Engineer: The target is the core-binding (CB) domain of the putative protein IntB from Escherichia coli: RTFKEVAIEWHGTNKKWSEDHAHRVLKSLEDNLFAALGERNIAELKTRDLLAPIKAVEMSGRLEVAARLQQRTTAIMRYAV

The starting antibody Fv, numbered sequentially along each chain, is: VH: EVKLHQSGAELVNPGASVKISCKAPGYWFTAFFIEWVKQRPGHGLEWIGEILPAVGLTNYNEKFKDKATFTADTSSNTAYMQLSSLTSDDSAVYYCAKRMNGYWGQGTTVTVSS VL: DIELTQSPSSMYASLGERVTITCKASQDIDDNLNWFQQKPGKSPKTLIYHADKLADGVPSRFSGSGSGQDYSLIISSLEFEDMGIYYCLQFDDLPFTFGGGTKLELK

In silico complex, binder last:
Amino acid sequence: RTFKEVAIEWHGTNKKWSEDHAHRVLKSLEDNLFAALGERNIAELKTRDLLAPIKAVEMSGRLEVAARLQQRTTAIMRYAV
Amino acid sequence: EVKLHQSGAELVNPGASVKISCKAPGYWFTAFFIEWVKQRPGHGLEWIGEILPAVGLTNYNEKFKDKATFTADTSSNTAYMQLSSLTSDDSAVYYCAKRMNGYWGQGTTVTVSS
Amino acid sequence: DIELTQSPSSMYASLGERVTITCKASQDIDDNLNWFQQKPGKSPKTLIYHADKLADGVPSRFSGSGSGQDYSLIISSLEFEDMGIYYCLQFDDLPFTFGGGTKLELK
Repeated sequence: RTFKEVAIEWHGTNKKWSEDHAHRVLKSLEDNLFAALGERNIAELKTRDLLAPIKAVEMSGRLEVAARLQQRTTAIMRYAV
Repeated sequence: EVKLHQSGAELVNPGASVKISCKAPGYWFTAFFIEWVKQRPGHGLEWIGEILPAVGLTNYNEKFKDKATFTADTSSNTAYMQLSSLTSDDSAVYYCAKRMNGYWGQGTTVTVSS
Repeated sequence: DIELTQSPSSMYASLGERVTITCKASQDIDDNLNWFQQKPGKSPKTLIYHADKLADGVPSRFSGSGSGQDYSLIISSLEFEDMGIYYCLQFDDLPFTFGGGTKLELK
């Protein structure tokens, strides 16, 4: 299973979110994570692979976005187990 | 202000099958669960199940597992529900909805002739 | 399956009256409950999501409350356009289930 497939499943299970929040979460994952991680086999991803795109966001000065991405990446990986 | 568009009414013979479509405008259609709901007079609303089109994940209400089959065409942003082996009990209005807290389709009336 | 019992099954109310509709779940559903309004010949419309959150475009006279097993939909001052059938839905556990509905008619 790819990271993108698992992330989309995880996102879909969060049915308590408003429509707008759900859209913003998914857009953030697409814009910041899927180019680097989306097609990767989730079982083969290492901690440094997960952190690389998040650090790129952090280095761009978007610290709050990077913090949220780290929290969501952790939730996605926990969902995958 | 209906955001989902369903296919038109169907009049069908007992034992036949029918396929209802649900099309959503928008880039993100395939990444959200599409929910299917049945409504008969005197029976209220019943959840049939759901599909997450981007990954093909389906969850069926056990009551409808042998009745309904969900598919989707991600290139056309369309989800489908096929109802098989139709009986008079399948005569109802069928709805699709996005995420159960989003917008609902306009409904598709299925009438099984007796 | 989680059963939702709505009360009352039908009622009459006057314009300007405060209306309360209840939904009792057979187990704790952790605020995973939505409220819908359905007018004759129309599809359901989401009013309240996640027990107490007002959906976009819904008038502020609608509110939701409750926790655990006991939930309420409140219309603070009834208007003519509020006539219809109201349903609760739980999404805590599969299969998702609806209440039996509450028909609201003008007195």

Analyst: All the structures and binding effects discussed here are computed predictions, not measurements.

Engineer: What happens with heavy-chain N101F together with light-chain F96I?

Analyst: Heavy-chain N101, in CDR-H3, hydrogen-bonds to the backbone of target K15 and W17, while light-chain F96, in CDR-L3, rests against that lysine. The candidate scores far below the starting design. Neither replacement keeps a steady contact. Phenylalanine cannot supply asparagine's hydrogen bonds and isoleucine offers less packing surface, so either change could be responsible.

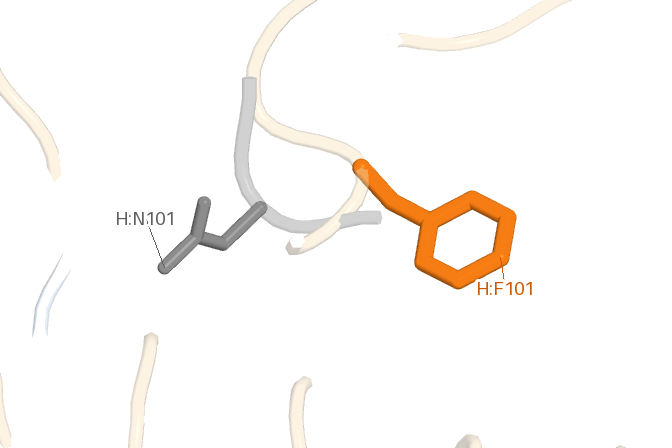
Heavy-chain N101F with the old binder laid onto the new pose, old side chain gray and new orange; target residues, blue in close-ups, are too distant to draw here. These views use one predicted model apiece and draw its polar contacts as dashes; the text follows the consensus of the predictions, so the two can differ.

Engineer: How about heavy-chain Y27K/L57D?

Analyst: Y27, in CDR-H1, packs against target E30 and hydrogen-bonds to it, and L57, in CDR-H2, touches target E9. Predicted binding is about the same, so the starting design remains the current lead. The new lysine forms a salt bridge with target E30, while the aspartate puts a negative charge beside target E9. A gain and a penalty may be cancelling.

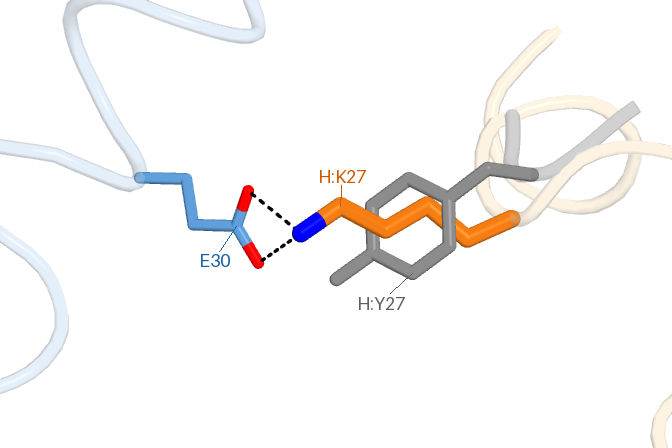
Heavy-chain Y27K beside target E30.

Engineer: What does heavy-chain R99I do?

Analyst: This CDR-H3 arginine hydrogen-bonds to the backbone of N14 and W17 in a target loop. The change is predicted to be severely damaging. No reliable binding pose emerges, so the cause is uncertain, but an isoleucine side chain cannot make either bond.

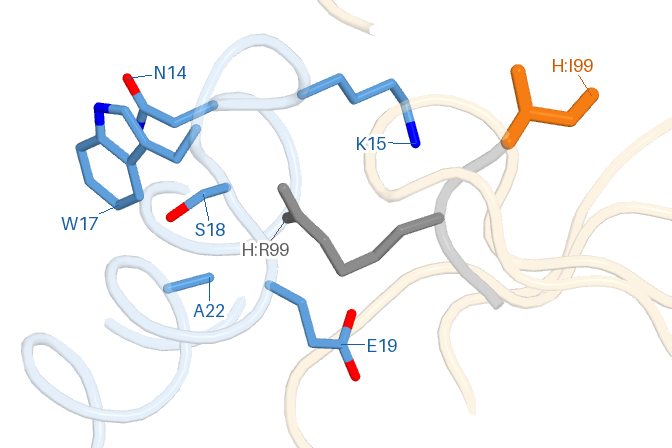
Heavy-chain R99I laid onto the earlier design's pose, with target N14, K15, W17, S18, E19 and A22.

Engineer: And heavy-chain R99K?

Analyst: The same bonds to target N14 and W17 are at stake. This candidate is predicted to bind worse than the current lead. Lysine keeps only the bond to W17, and nearby contacts shift, with heavy-chain Y27 losing its hydrogen bond to target E30. Positive charge alone seems insufficient, perhaps because arginine's branched tip can reach several acceptors at once.

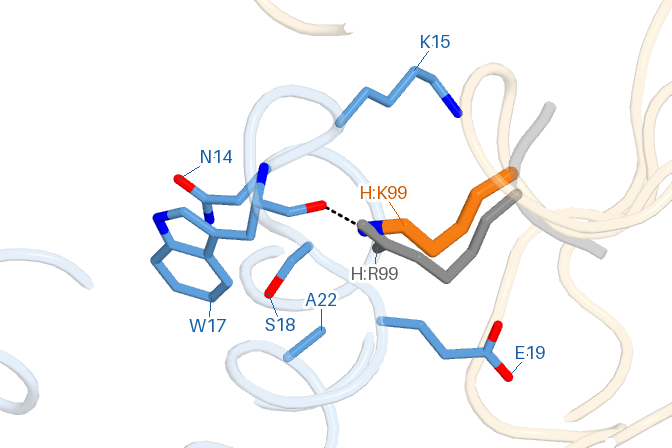
Heavy-chain R99K among target N14, K15, W17, S18, E19 and A22.

Engineer: How does heavy-chain F32Y/R99N fare?

Analyst: F32, in CDR-H1, lies against target H11, A22, H23 and L26, while R99 holds the target loop's backbone. Predicted binding is much weaker, and the candidate cannot be placed on the target with confidence. Asparagine may be too short to stand in for arginine, though this pair does not separate the two changes.

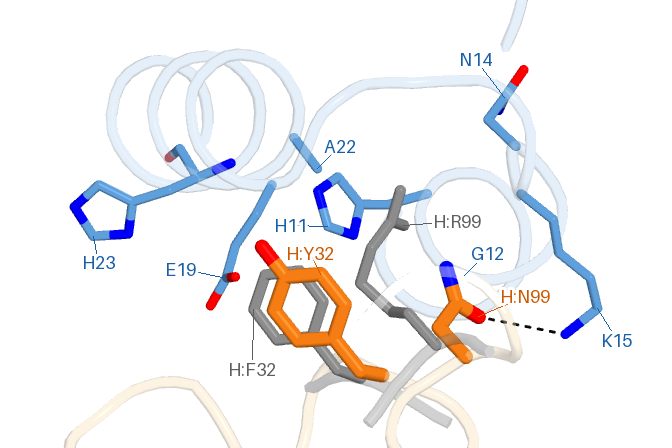
Heavy-chain F32Y/R99N with target residues including H11, N14, A22 and H23.

Engineer: What about heavy-chain R99P with light-chain Y49K?

Analyst: Besides the arginine that bonds to the target loop, this replaces a framework tyrosine touching target S18. The combination is computed to be highly unfavorable. Neither new residue holds a contact, and the pose shifts, with heavy-chain Y27 bonding to target E19 instead of E30. Proline donates no hydrogen bonds and may distort CDR-H3, but the light-chain change could also contribute.

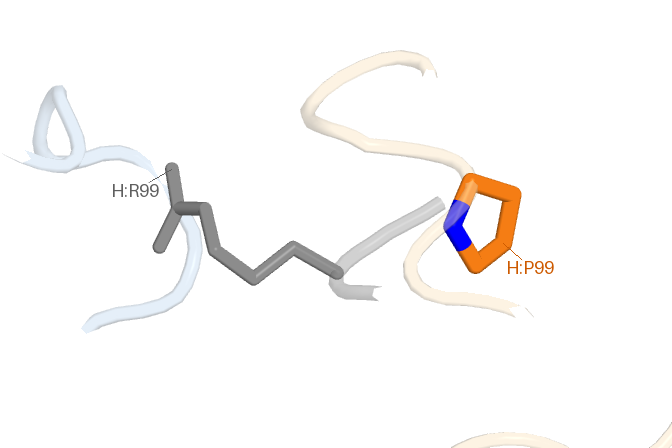
Heavy-chain R99P with the old binder laid onto the new pose and no target residue near enough to draw.

Engineer: What comes of light-chain N32T?

Analyst: This CDR-L1 asparagine only grazes target K16. The candidate scores below the current lead. Threonine packs against that lysine and hydrogen-bonds to it, and light-chain D30 gains a salt bridge to it, while heavy-chain L52 loses touch with target E9. These mostly added contacts do not explain the decline.

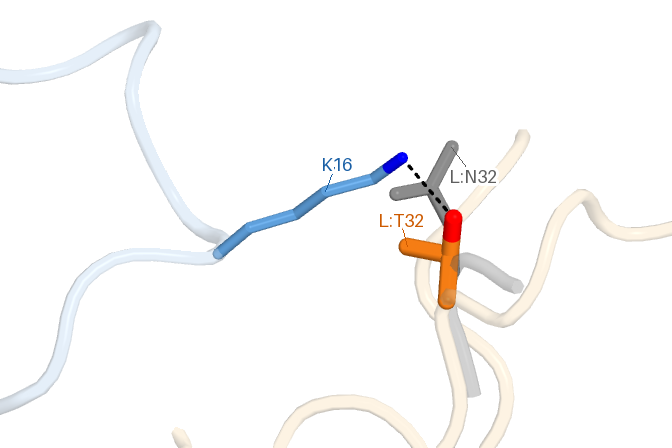
Light-chain N32T next to target K16.

Engineer: And heavy-chain E35R?

Analyst: E35, in CDR-H1, forms a salt bridge with target K15, as does heavy-chain E50. The candidate is predicted to bind far worse and has no dependable pose. Reversing the charge probably puts a bulky, repelling side chain where the target lysine normally settles.

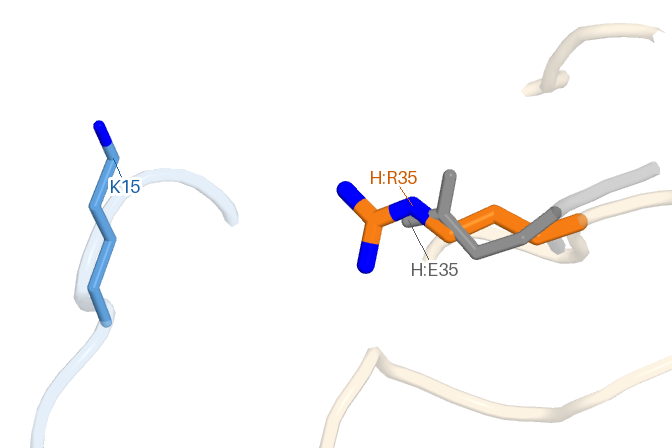
Heavy-chain E35R with target K15.

Engineer: What is the effect of heavy-chain A31Y?

Analyst: This small CDR-H1 residue makes only glancing contact with target I8, H11 and L26. The change is predicted to be advantageous, and the candidate becomes the current lead. Tyrosine packs against target I8 and L26, likely covering a hydrophobic patch on the helices that alanine leaves open. That apparently outweighs two lost contacts, heavy-chain F32 with target L26 and heavy-chain L52 with target E9.

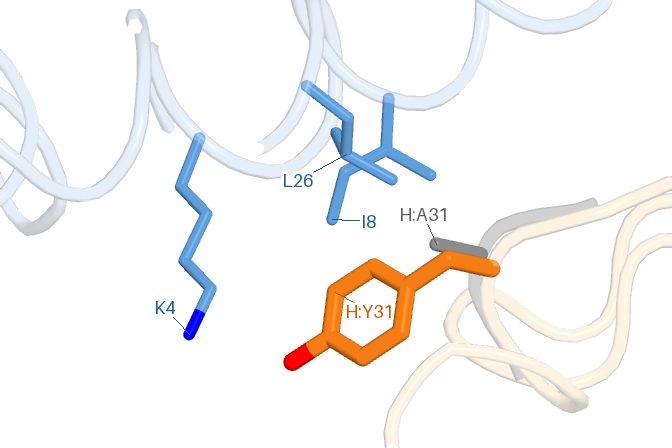
Heavy-chain A31Y with target K4, I8 and L26.

Engineer: What if heavy-chain F32Y is added to that?

Analyst: In the current lead, F32 touches target H11 and A22. Predicted binding is stronger, so this change is carried forward too. The new tyrosine lies against target H11 and L26, while heavy-chain Y31 gains packing and a hydrogen bond with target K4, and heavy-chain A54 meets target I8. The benefit may come from settling these neighbors. It also suggests that R99N is the liability in the earlier pair, although that candidate lacks Y31.

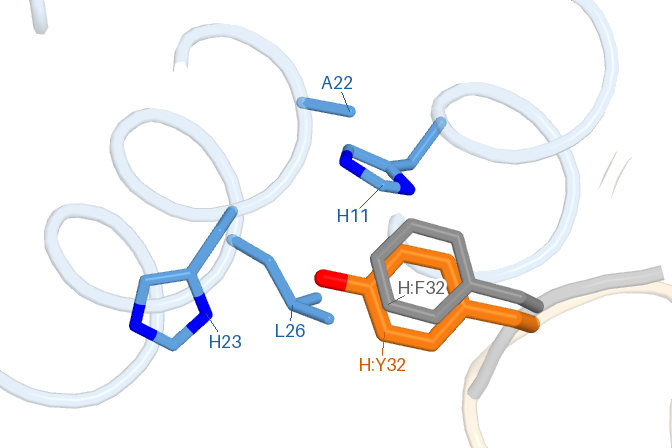
Heavy-chain F32Y with target H11, A22, H23 and L26.

Engineer: How does light-chain D93E compare?

Analyst: D93, in CDR-L3, has no persistent contact with the target. The change is predicted to be tolerated, with no real gain, and is not kept. Glutamate makes no steady contact either, so lengthening the side chain while preserving its charge probably matters little.

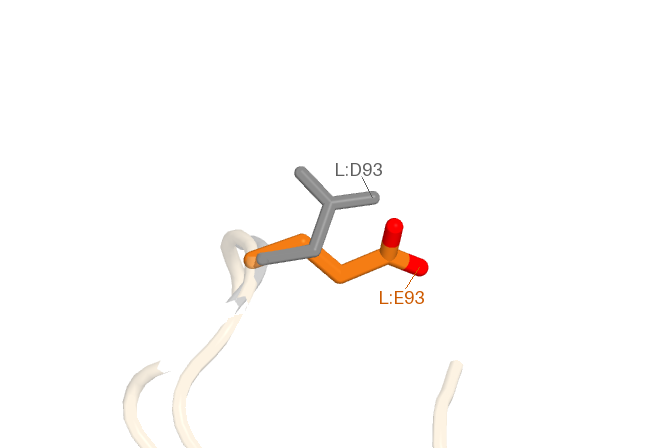
Light-chain D93E, with no target residue close enough to draw.

Engineer: What about heavy-chain Y27G/V55F?

Analyst: Y27 packs and hydrogen-bonds with target E30, and V55, in CDR-H2, touches target E5 and I8. The candidate scores far below the current lead. Phenylalanine keeps valine's partners, but glycine loses target E30, and heavy-chain W28 comes away from target H23, L26 and K27, although CDR-H3 gains some contacts. Glycine plausibly loosens CDR-H1, but the extra bulk at position 55 cannot be ruled out as a cause.

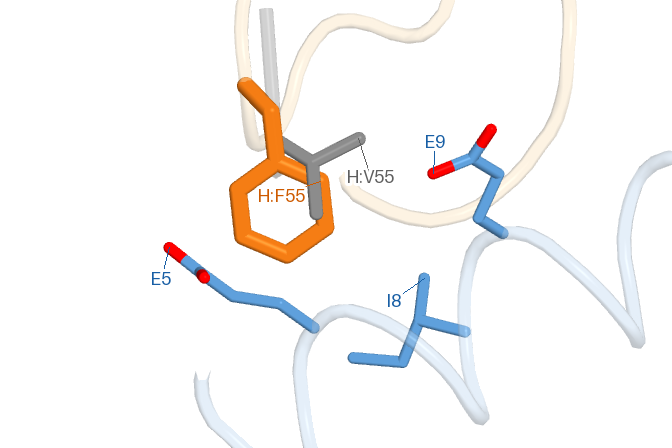
Heavy-chain V55F with target E5, I8 and E9.

Engineer: And heavy-chain M100P?

Analyst: M100 sits between R99 and N101 in CDR-H3, without a steady target contact of its own. The change is computed to be strongly unfavorable. Proline touches target K15, but heavy-chain Y31 loses its hold on target K4 and heavy-chain A54 leaves target I8. A stiffer CDR-H3 backbone may alter how the other loops sit on the target.

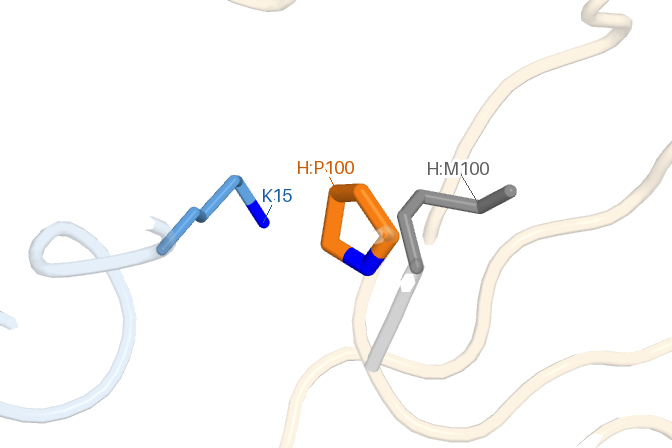
Heavy-chain M100P beside target K15.

Engineer: What does heavy-chain Y31F do?

Analyst: Y31 packs against target K4, I8 and L26 and hydrogen-bonds to K4. The candidate scores about level with the current lead, so tyrosine stays. Phenylalanine retains the packing without the hydrogen bond, which suggests that the aromatic ring matters more than the hydroxyl.

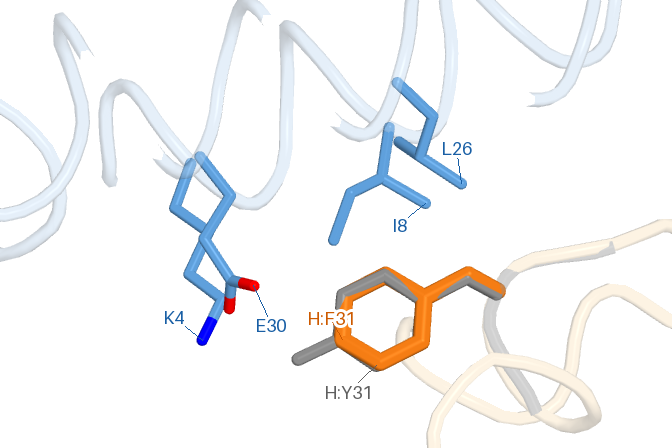
Heavy-chain Y31F with target K4, I8, L26 and E30.

Engineer: How does heavy-chain L52I/L57K turn out?

Analyst: Both leucines are in CDR-H2, with L52 against target I8 and L57 against target E9. The candidate is predicted to bind better and becomes the current lead. Each replacement keeps the same partner, while heavy-chain A54 loses contact with target I8. Lysine may complement the glutamate's charge, though no salt bridge appears, and isoleucine may fit more snugly. Neither change can be credited alone.

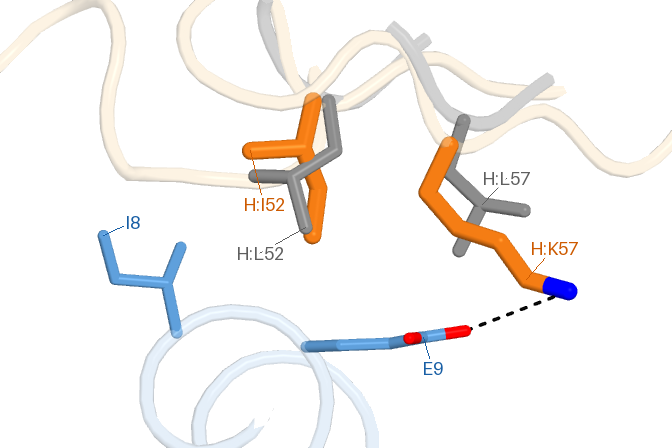
Heavy-chain L52I/L57K with target I8 and E9.

Engineer: Which design is best overall?

Analyst: The one carrying heavy-chain A31Y/F32Y/L52I/L57K, with the light chain unchanged. It scores far above the start, and its interface is predicted with confidence. Its sequence is: VH: EVKLHQSGAELVNPGASVKISCKAPGYWFTYYFIEWVKQRPGHGLEWIGEIIPAVGKTNYNEKFKDKATFTADTSSNTAYMQLSSLTSDDSAVYYCAKRMNGYWGQGTTVTVSS VL: DIELTQSPSSMYASLGERVTITCKASQDIDDNLNWFQQKPGKSPKTLIYHADKLADGVPSRFSGSGSGQDYSLIISSLEFEDMGIYYCLQFDDLPFTFGGGTKLELK

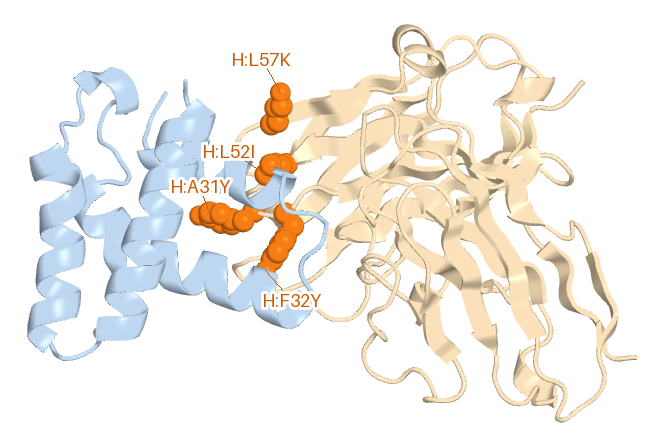
The whole final complex, with the target pale blue, the binder pale orange and side chains that differ from the start as orange spheres.

Engineer: So what does this target want from a binder?

Analyst: On the target's helices, the predictions favor an aromatic CDR-H1: heavy-chain Y27 at target E30, W28 across target H23, L26 and K27, tyrosine or phenylalanine at position 31 over target I8 and L26, and tyrosine at position 32 against target H11. In CDR-H2, they favor heavy-chain I52 and K57 as a pair, facing target I8 and E9.

Around the target's loop, they favor specific polar partners. Heavy-chain R99 and N101 hydrogen-bond to its backbone, acidic heavy-chain E35 and E50 pair with target K15, and basic heavy-chain K98 and R99 pair with target E19. Light-chain F91 and F96 add aromatic packing around target K15.

The predictions argue against replacing heavy-chain R99, even with lysine, reversing the charge at heavy-chain 35, or putting proline at heavy-chain 100. Heavy-chain Y27G and N101F also look risky, though each appears only in a pair. Finally, as light-chain N32T shows, extra contacts do not by themselves mean stronger predicted binding.